Side-chain edits in a minibinder against a putative nickel-responsive regulator

An open β-sheet poses a chemical problem for a binder, which must cover exposed hydrophobic side chains while leaving the polar groups among them with partners or access to water. Here the sheet belongs to a putative nickel-responsive regulator from an Ignavibacteria bacterium. All structures and outcomes described are computed predictions, not laboratory measurements.

Target sequence: MGRRKAPEELYRFGVSMEQSLIDKFDNYLSKRGYYNRSEAIRDLVRDLLAKEKVEIKNSVVYGIVSFIYGHHLRELEEKIKSLQHENYKSIISTTHIHIDHMNCLEVIIMKDKAKKIKLLADEIFALKGVISGQISFVSQV

Starting binder, 64 residues: MSKTRIIKVGDYTLEITYGPDVIIHILRDKNGKVKFNLQVLKDGTLILVRPDGSVEVERFEREQ

Computed backbone of the complex, before any changes:
């Protein structure tokens, strides 16, 4: 079972660097008004994570959108098909399975910006009659 | 015998193999490297295998 850290508490860890690199880092920190390495490192980590988050949203990725819905709801099926048609350029393939008499599974494989894939998925998941759904993103590169 | 459908997506290919109990989706890059393997089982179970070896299994809650 995996260990989970509490995000509000400070966690301490050690870092090893070449002496010449740490000397340059300390000199830079002094010029910038940081009074300890921890403050600077936290800011660097926050900036990296923020930049990564923006790049993921703007990146073209593959998305796997899967959901289960009630087979007997004609209006729901028509709405799902309409949403797929409106997004046909982003959709590579769809796989439809009648799991049982009452339930259908739809799997939509997409290529587009992660933000667009999430917007479509959220719209589908919000429809009355969609019982469960999931998105998995796969990086293109 | 299983049937395979191949869909070109730019330089990538999506191969879909329709088996009796599973539908397998394999995305390959231009060099043939597998970017993901998605298995859709007839009972609605999904198995996603990523290039780093991690595996996600989803079994959806359903009515009744």

The binder lays its own strands across target Ile64, Ile92, Val107 and Ile109, and its C-terminal loop reaches target Ile68 and Ile99. Each mutant is made from, and compared with, the best design so far, called the reference. Edits are always in the binder, and target residues are labelled as such.

Val9Phe enlarges a first-strand valine that rests against target Tyr62 and Ile92. The mutant ranks far lower, and the starting design remains the reference. No reliable binding pose emerges, so crowding of the ring in its present surroundings is only a possible cause.

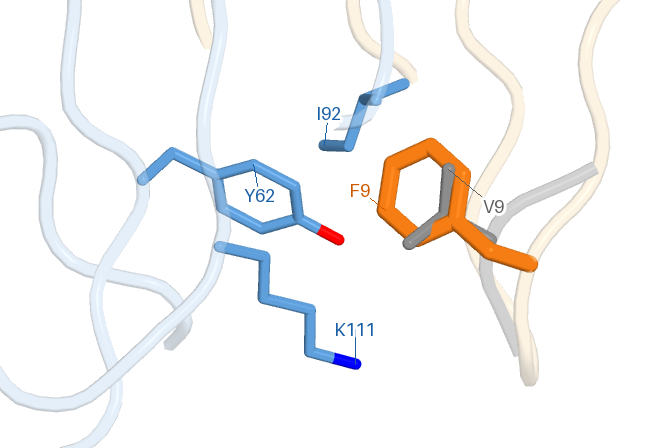
Val9Phe is laid onto the reference pose, with the old side chain gray, the new one orange, and target Tyr62, Ile92 and Lys111 blue. Dashes in these pictures mark polar contacts in a single prediction; some don't hold up in repeat predictions, and the text doesn't count them.

His25Arg+Arg50Tyr changes two polar contacts: His25 hydrogen-bonds to target Thr95 and touches target Ile109, while Arg50 bonds to the backbone of target Phe137. Predicted affinity is far lower, and neither edit is kept. The complex is too uncertain to interpret, although losing either hydrogen bond could contribute.

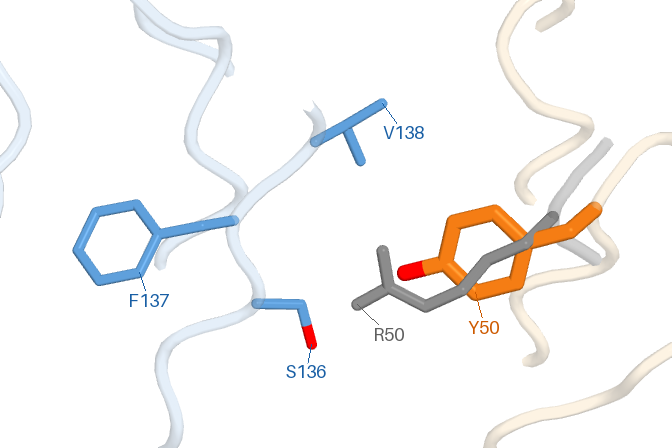
Arg50Tyr is overlaid on the reference beside target Ser136, Phe137 and Val138.

Lys42Arg+Phe60Tyr alters two loop residues. Lys42 grazes target Ile97 and Ile99, and Phe60 lies against target Ser66, Ile68, Leu105 and Ser132 through Gln134. The mutant ranks higher and becomes the reference. Arg42 stays marginal, whereas Tyr60 contacts target Ile68 and Ile99 and hydrogen-bonds to target Asn103. Adding a polar partner while retaining an aromatic ring plausibly helps, but neither edit is tested alone.

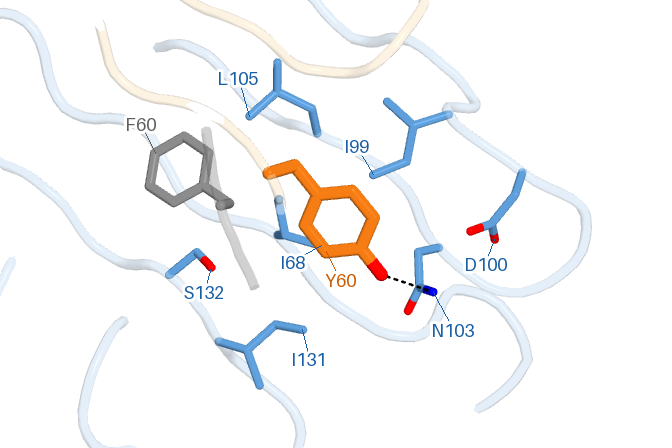
Phe60Tyr is shown among target Ile68, Ile99, Asn103 and Leu105.

His25Tyr+Tyr60Phe replaces the histidine bonded to target Thr95 and removes the hydroxyl bonded to target Asn103. The pair is expected to reduce affinity sharply and is discarded. No dependable pose is found. Since the starting design accommodates Phe60, suspicion falls more on the large, rigid tyrosine at position 25.

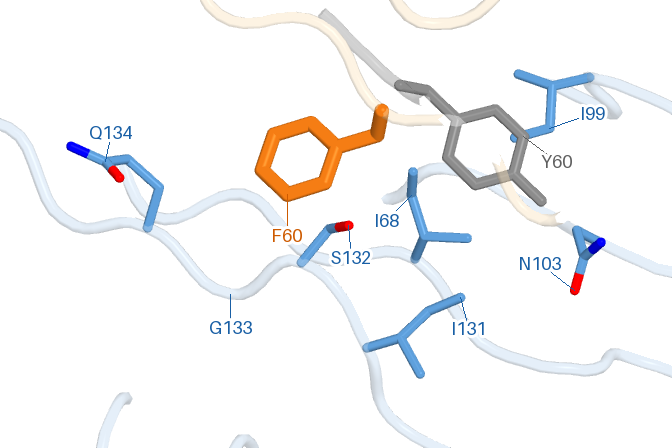
Tyr60Phe is overlaid on the reference near target Ile68, Ile99 and Asn103.

Tyr12Phe+Leu27Arg+Lys35His edits Tyr12 and Leu27, both against target Tyr62, and Lys35, which bonds to the backbone of target Val141. The mutant ranks far lower and is dropped. Its placement is uncertain. A charge at the formerly hydrophobic position 27 may be costly, though the other edits cannot be cleared.

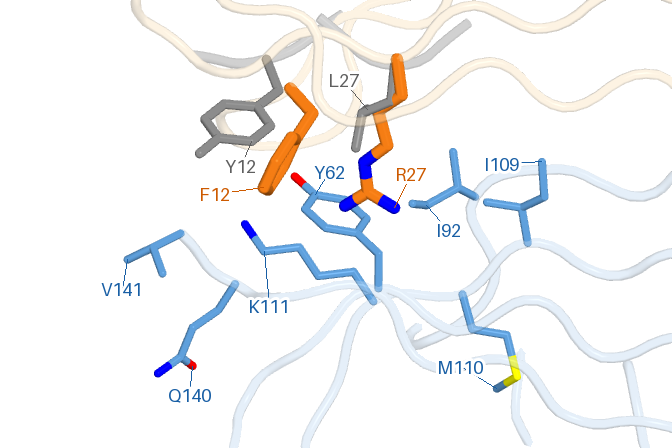
Tyr12Phe+Leu27Arg is laid onto the reference pose by target Tyr62, Ile92 and Gln140.

Val9Phe is now made in the reference carrying Arg42 and Tyr60, where the valine still touches target Tyr62 and Ile92. Predicted affinity is again far lower, and valine stays. No credible complex forms in the model, suggesting that the loop edits do not relieve whatever hinders this ring.

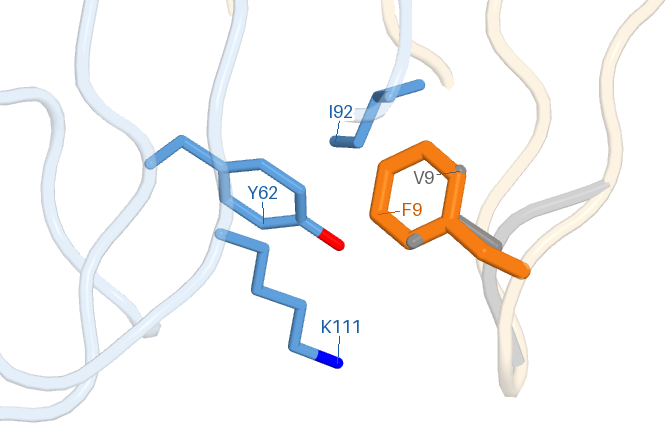
Val9Phe is superimposed on the reference beside target Tyr62, Ile92 and Lys111.

Phe36Tyr+Leu48Val modifies the middle of the sheet, where Phe36 covers target Ile64, Ile109 and Val138, and Leu48 also meets target Ile64. The mutant ranks far below the reference, which stands. Without a trustworthy pose, the likely explanations are a hydroxyl buried without a partner, a gap left by the shorter valine, or both.

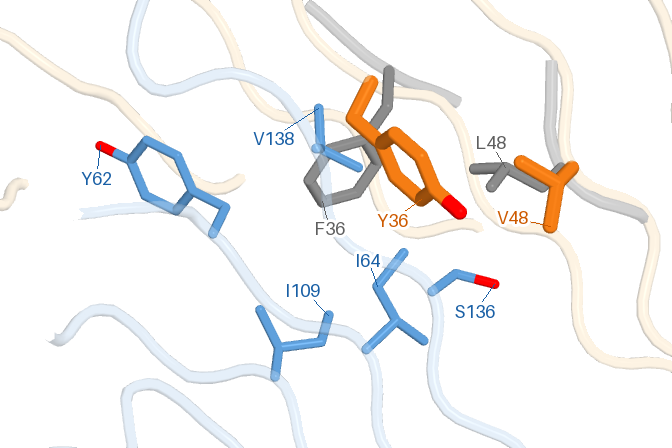
Phe36Tyr+Leu48Val is overlaid on the reference against target Ile64, Ile109 and Val138.

Phe36Leu+Arg42Leu removes that same ring from target Ile64, Ile109 and Val138, along with an arginine that skims target Ile97 through Ile99. Predicted affinity is much lower, so both edits are rejected. The binder has no well-defined position. Leucine may cover the hydrophobic patch less fully than phenylalanine, although the loop edit could also matter.

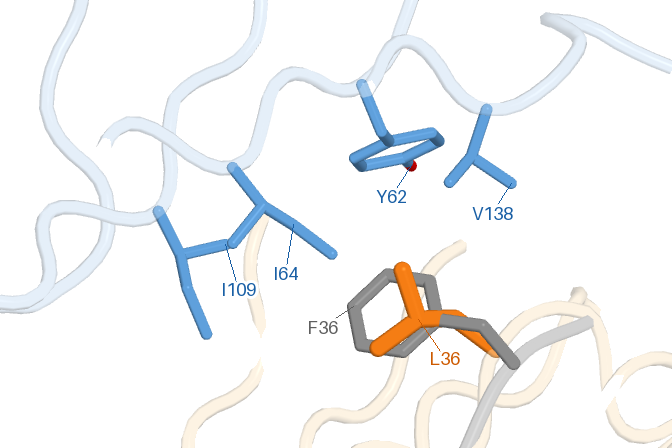
Phe36Leu is placed on the reference pose near target Tyr62, Ile64, Ile109 and Val138.

Leu48Asp puts a carboxylate in place of the fifth-strand leucine touching target Ile64. This edit alone is expected to reduce affinity greatly, and leucine is retained. New contacts cannot be assigned, but stripping water from a charge to set it against isoleucine is probably unfavorable.

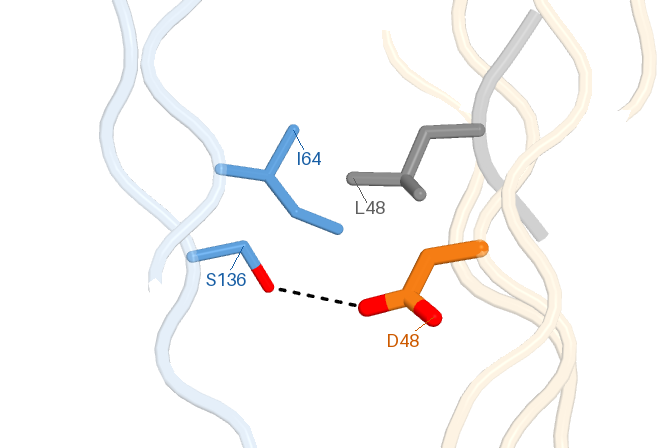
Leu48Asp is shown beside target Ile64 and Ser136.

Leu27Thr+Lys35Ile+Leu38Phe changes residues that meet, respectively, target Tyr62, the backbone of target Val141, and target Ile64. The mutant ranks far lower and is set aside. Its pose is unresolved. Threonine may give too little hydrophobic cover, or phenylalanine too much bulk between the sheets, but the effects cannot be separated.

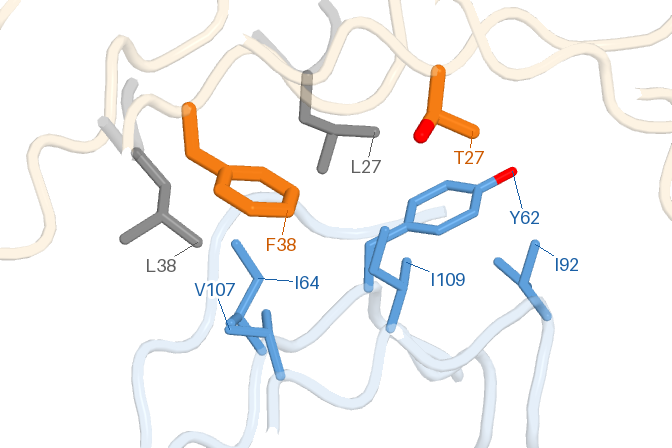
Leu27Thr+Leu38Phe appears with target Tyr62, Ile64, Val107 and Ile109.

Leu38Phe+Arg50Asp+Glu58Ile replaces the leucine on target Ile64, the arginine bonded to the backbone of target Phe137, and a glutamate against target Gln134. Predicted affinity is far lower, leaving the reference unchanged. No convincing complex is modelled. Besides possible crowding at position 38, aspartate lacks the reach and hydrogen-bond donors of arginine.

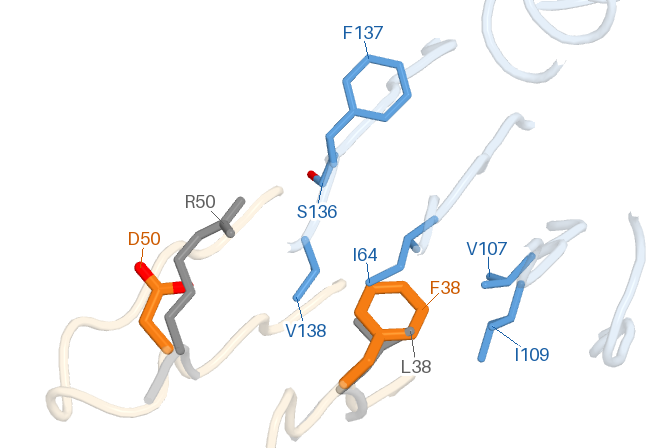
Leu38Phe+Arg50Asp is overlaid on the reference near target Ile64, Val107 and Phe137.

Gly44Tyr+Leu48Ser adds a ring where glycine only brushes target Ile99 and Leu105, and shortens the leucine on target Ile64. The mutant ranks much lower and is not kept. Its contacts are indeterminate. Serine probably forfeits hydrophobic contact, and replacing glycine could also strain the binder's backbone.

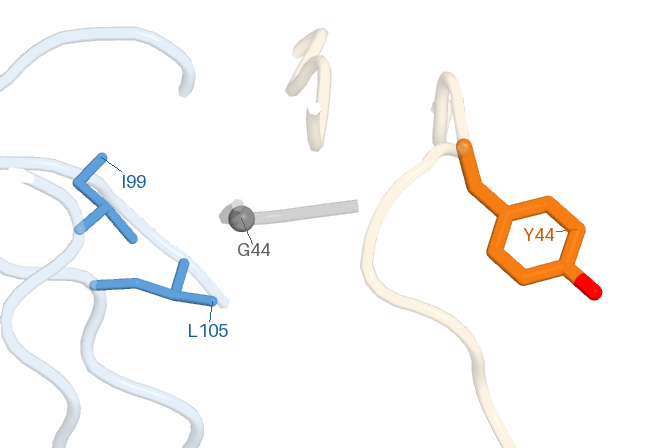
Gly44Tyr is laid onto the reference pose beside target Ile99 and Leu105.

Leu48Phe+Glu58Pro+Tyr60Trp alters the leucine on target Ile64, the glutamate on target Gln134, and the tyrosine meeting target Ile68, Ile99 and Asn103. Together the edits are expected to reduce affinity severely, and none is carried forward. There is no reliable structure to inspect. Larger rings may not fit, and proline removes a backbone donor from a strand.

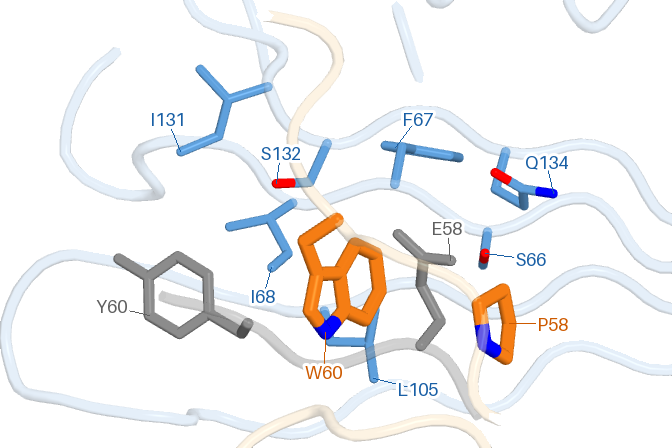
Glu58Pro+Tyr60Trp is superimposed on the reference by target Ser66, Ile68, Leu105 and Gln134.

Val9Tyr+Arg42Lys replaces the valine on target Tyr62 and Ile92 and restores lysine where arginine lightly touches target Ile97 through Ile99. The mutant ranks far lower, and the reference holds. The pose is again uncertain. Lys42 is accommodated in the starting design, so a ring at position 9, among its current neighbors, seems the likelier difficulty.

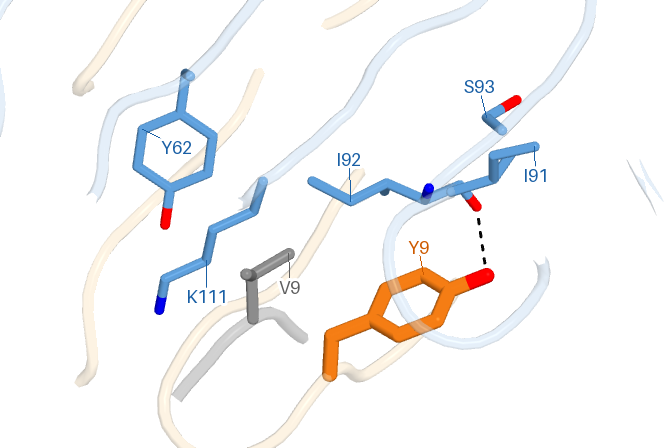
Val9Tyr is shown with target Tyr62, Ile92 and Lys111.

Tyr12Asp exchanges a second-strand ring lying against target Tyr62 for a short acidic side chain. Predicted affinity is far higher, and this mutant becomes the reference. Asp12 hydrogen-bonds to target Tyr62, binder Phe36 gains contact with the same tyrosine, and binder Lys35 bonds to the backbone of target Gln140. A small acceptor apparently suits this edge better than a ring and may let neighboring residues settle closer.

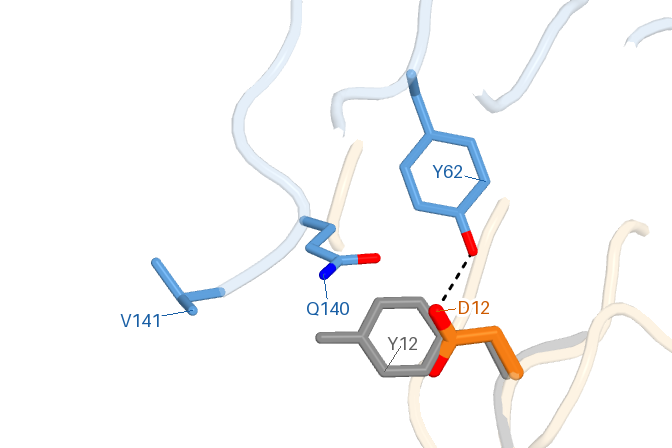
Tyr12Asp appears beside target Tyr62, Gln140 and Val141.

His25Met+Tyr60Met substitutes flexible side chains for the histidine on target Thr95 and Ile109 and the tyrosine on target Ile68 and Ile99. The mutant ranks about the same and is not adopted. Met25 loses the hydrogen bond but touches target Thr95, Val107 and Ile109, while Met60 lies along target Ser66 through Ile68 and Ser132 through Gln134. The binder's tail gains contacts as its Ile23, Lys35 and Phe36 lose some, so the changes may cancel.

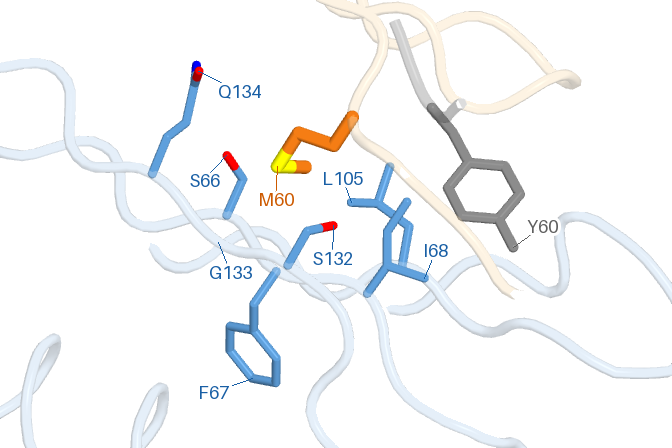
Tyr60Met is shown among target Ser66, Phe67, Ile68, Ser132 and Gln134.

Ile16Leu+Lys35Met changes an isoleucine in faint contact with target Ser93 and the lysine bonded to the backbone of target Gln140. Predicted affinity is essentially unchanged, and the reference stays. Leu16 remains peripheral, and Met35 rests on target Tyr62 and Gln140, perhaps replacing the hydrogen bond with packing of similar value. Binder Tyr60 also trades contact with target Ile99 for hydrogen bonding to target Ser66.

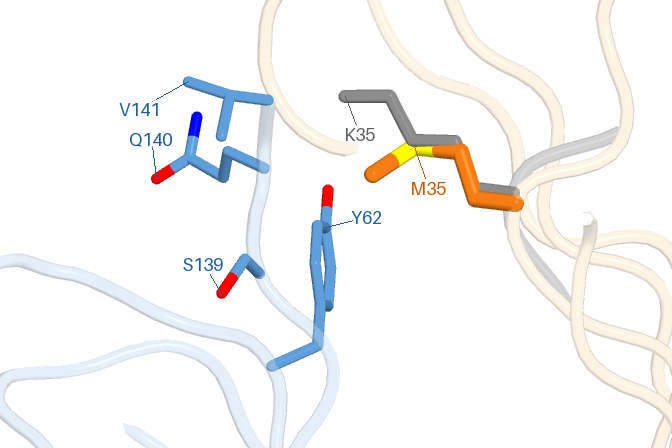
Lys35Met is drawn with target Tyr62, Ser139, Gln140 and Val141.

Lys35Ile+Glu58Thr+Glu63Ser edits the lysine bonded to target Gln140, the glutamate against target Gln134, and a tail glutamate that has no steady contact in the reference. The combination is expected to enhance affinity and becomes the reference. Ile35 leans on target Gln140, Thr58 hydrogen-bonds to target Gln134, and Ser63 bonds to target Asn103 through both backbone and side chain. Binder Asp12 also gains a bond to target Gln140, and binder Leu46 reaches target Leu105 and Val107. Short hydroxyl side chains may pair well with these amides, although no single edit can be credited.

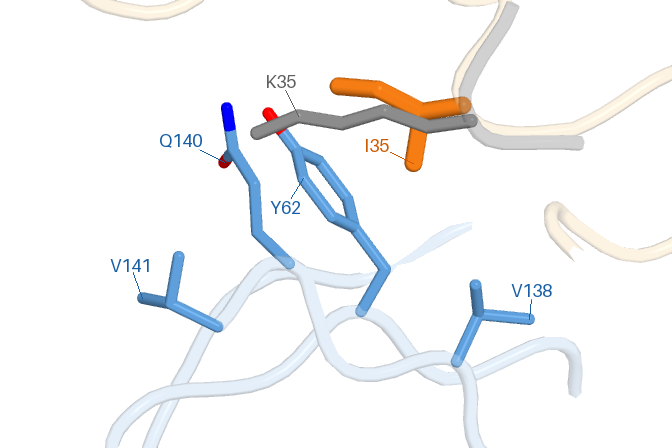
Lys35Ile is shown near target Tyr62, Val138, Gln140 and Val141.

Val9Tyr+Pro51Ala replaces the valine on target Tyr62 and Ile92 and a loop proline on target Val138. The mutant ranks about level with the reference, which is retained. Tyr9 bonds to the backbone of target Lys89 and touches target Lys89, Ile92 and Lys111, while Ala51 makes no lasting contact. Binder Asp12 exchanges its bond to target Gln140 for a salt bridge with target Lys111. The earlier removal of the Tyr12 ring may have made room for Tyr9, though other differences could contribute.

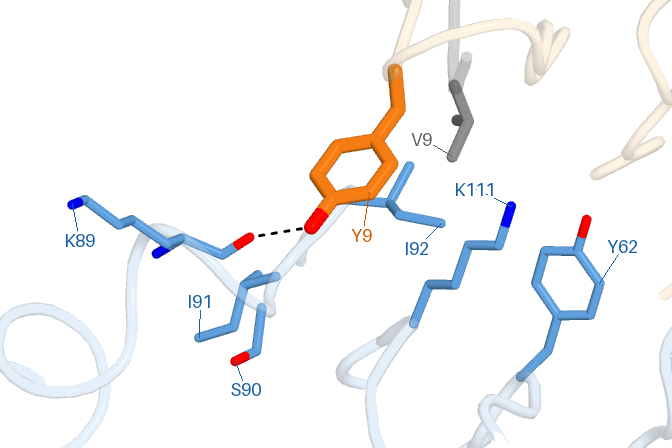
Val9Tyr appears among target Tyr62, Lys89, Ile92 and Lys111.

The best design overall carries Tyr12Asp+Lys35Ile+Lys42Arg+Glu58Thr+Phe60Tyr+Glu63Ser. It ranks far higher than the start, and its interface is predicted with confidence. In this model Tyr60 hydrogen-bonds to target Ser66 and Gln134, so its earlier bond to target Asn103 is not a fixed feature.

Final binder sequence: MSKTRIIKVGDDTLEITYGPDVIIHILRDKNGKVIFNLQVLRDGTLILVRPDGSVEVTRYERSQ

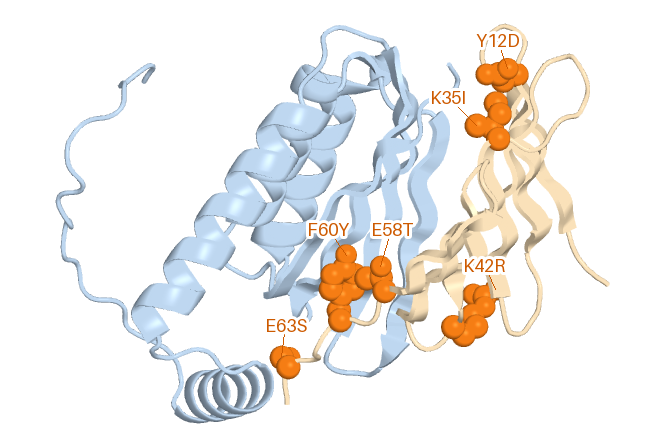
The final complex shows the target in pale blue and the binder in pale orange, with side chains that differ from the start as orange spheres.

The predictions favor a hydrophobic center, with binder Phe36, Leu38 and Leu48 over target Ile64, binder Leu27 on target Tyr62, and binder Val40 and Leu46 on target Val107. Every mutant altering position 27, 36, 38 or 48 ranks far lower, although only Leu48Asp is tested alone. Histidine or methionine appears acceptable at position 25, over target Thr95, and tyrosine or methionine at position 60, over target Ile68.

Around that center, the predictions favor hydrogen-bonding side chains. The clearest case is a short acceptor, binder Asp12, beside target Tyr62. Binder Thr58 and Ser63, facing target Gln134 and Asn103, are supported as a group with Ile35, and binder Arg50 retains its bond to the target backbone. The changes to avoid are charge, added polarity or altered bulk in the center, and an aromatic ring at position 9 while position 12 also carries one.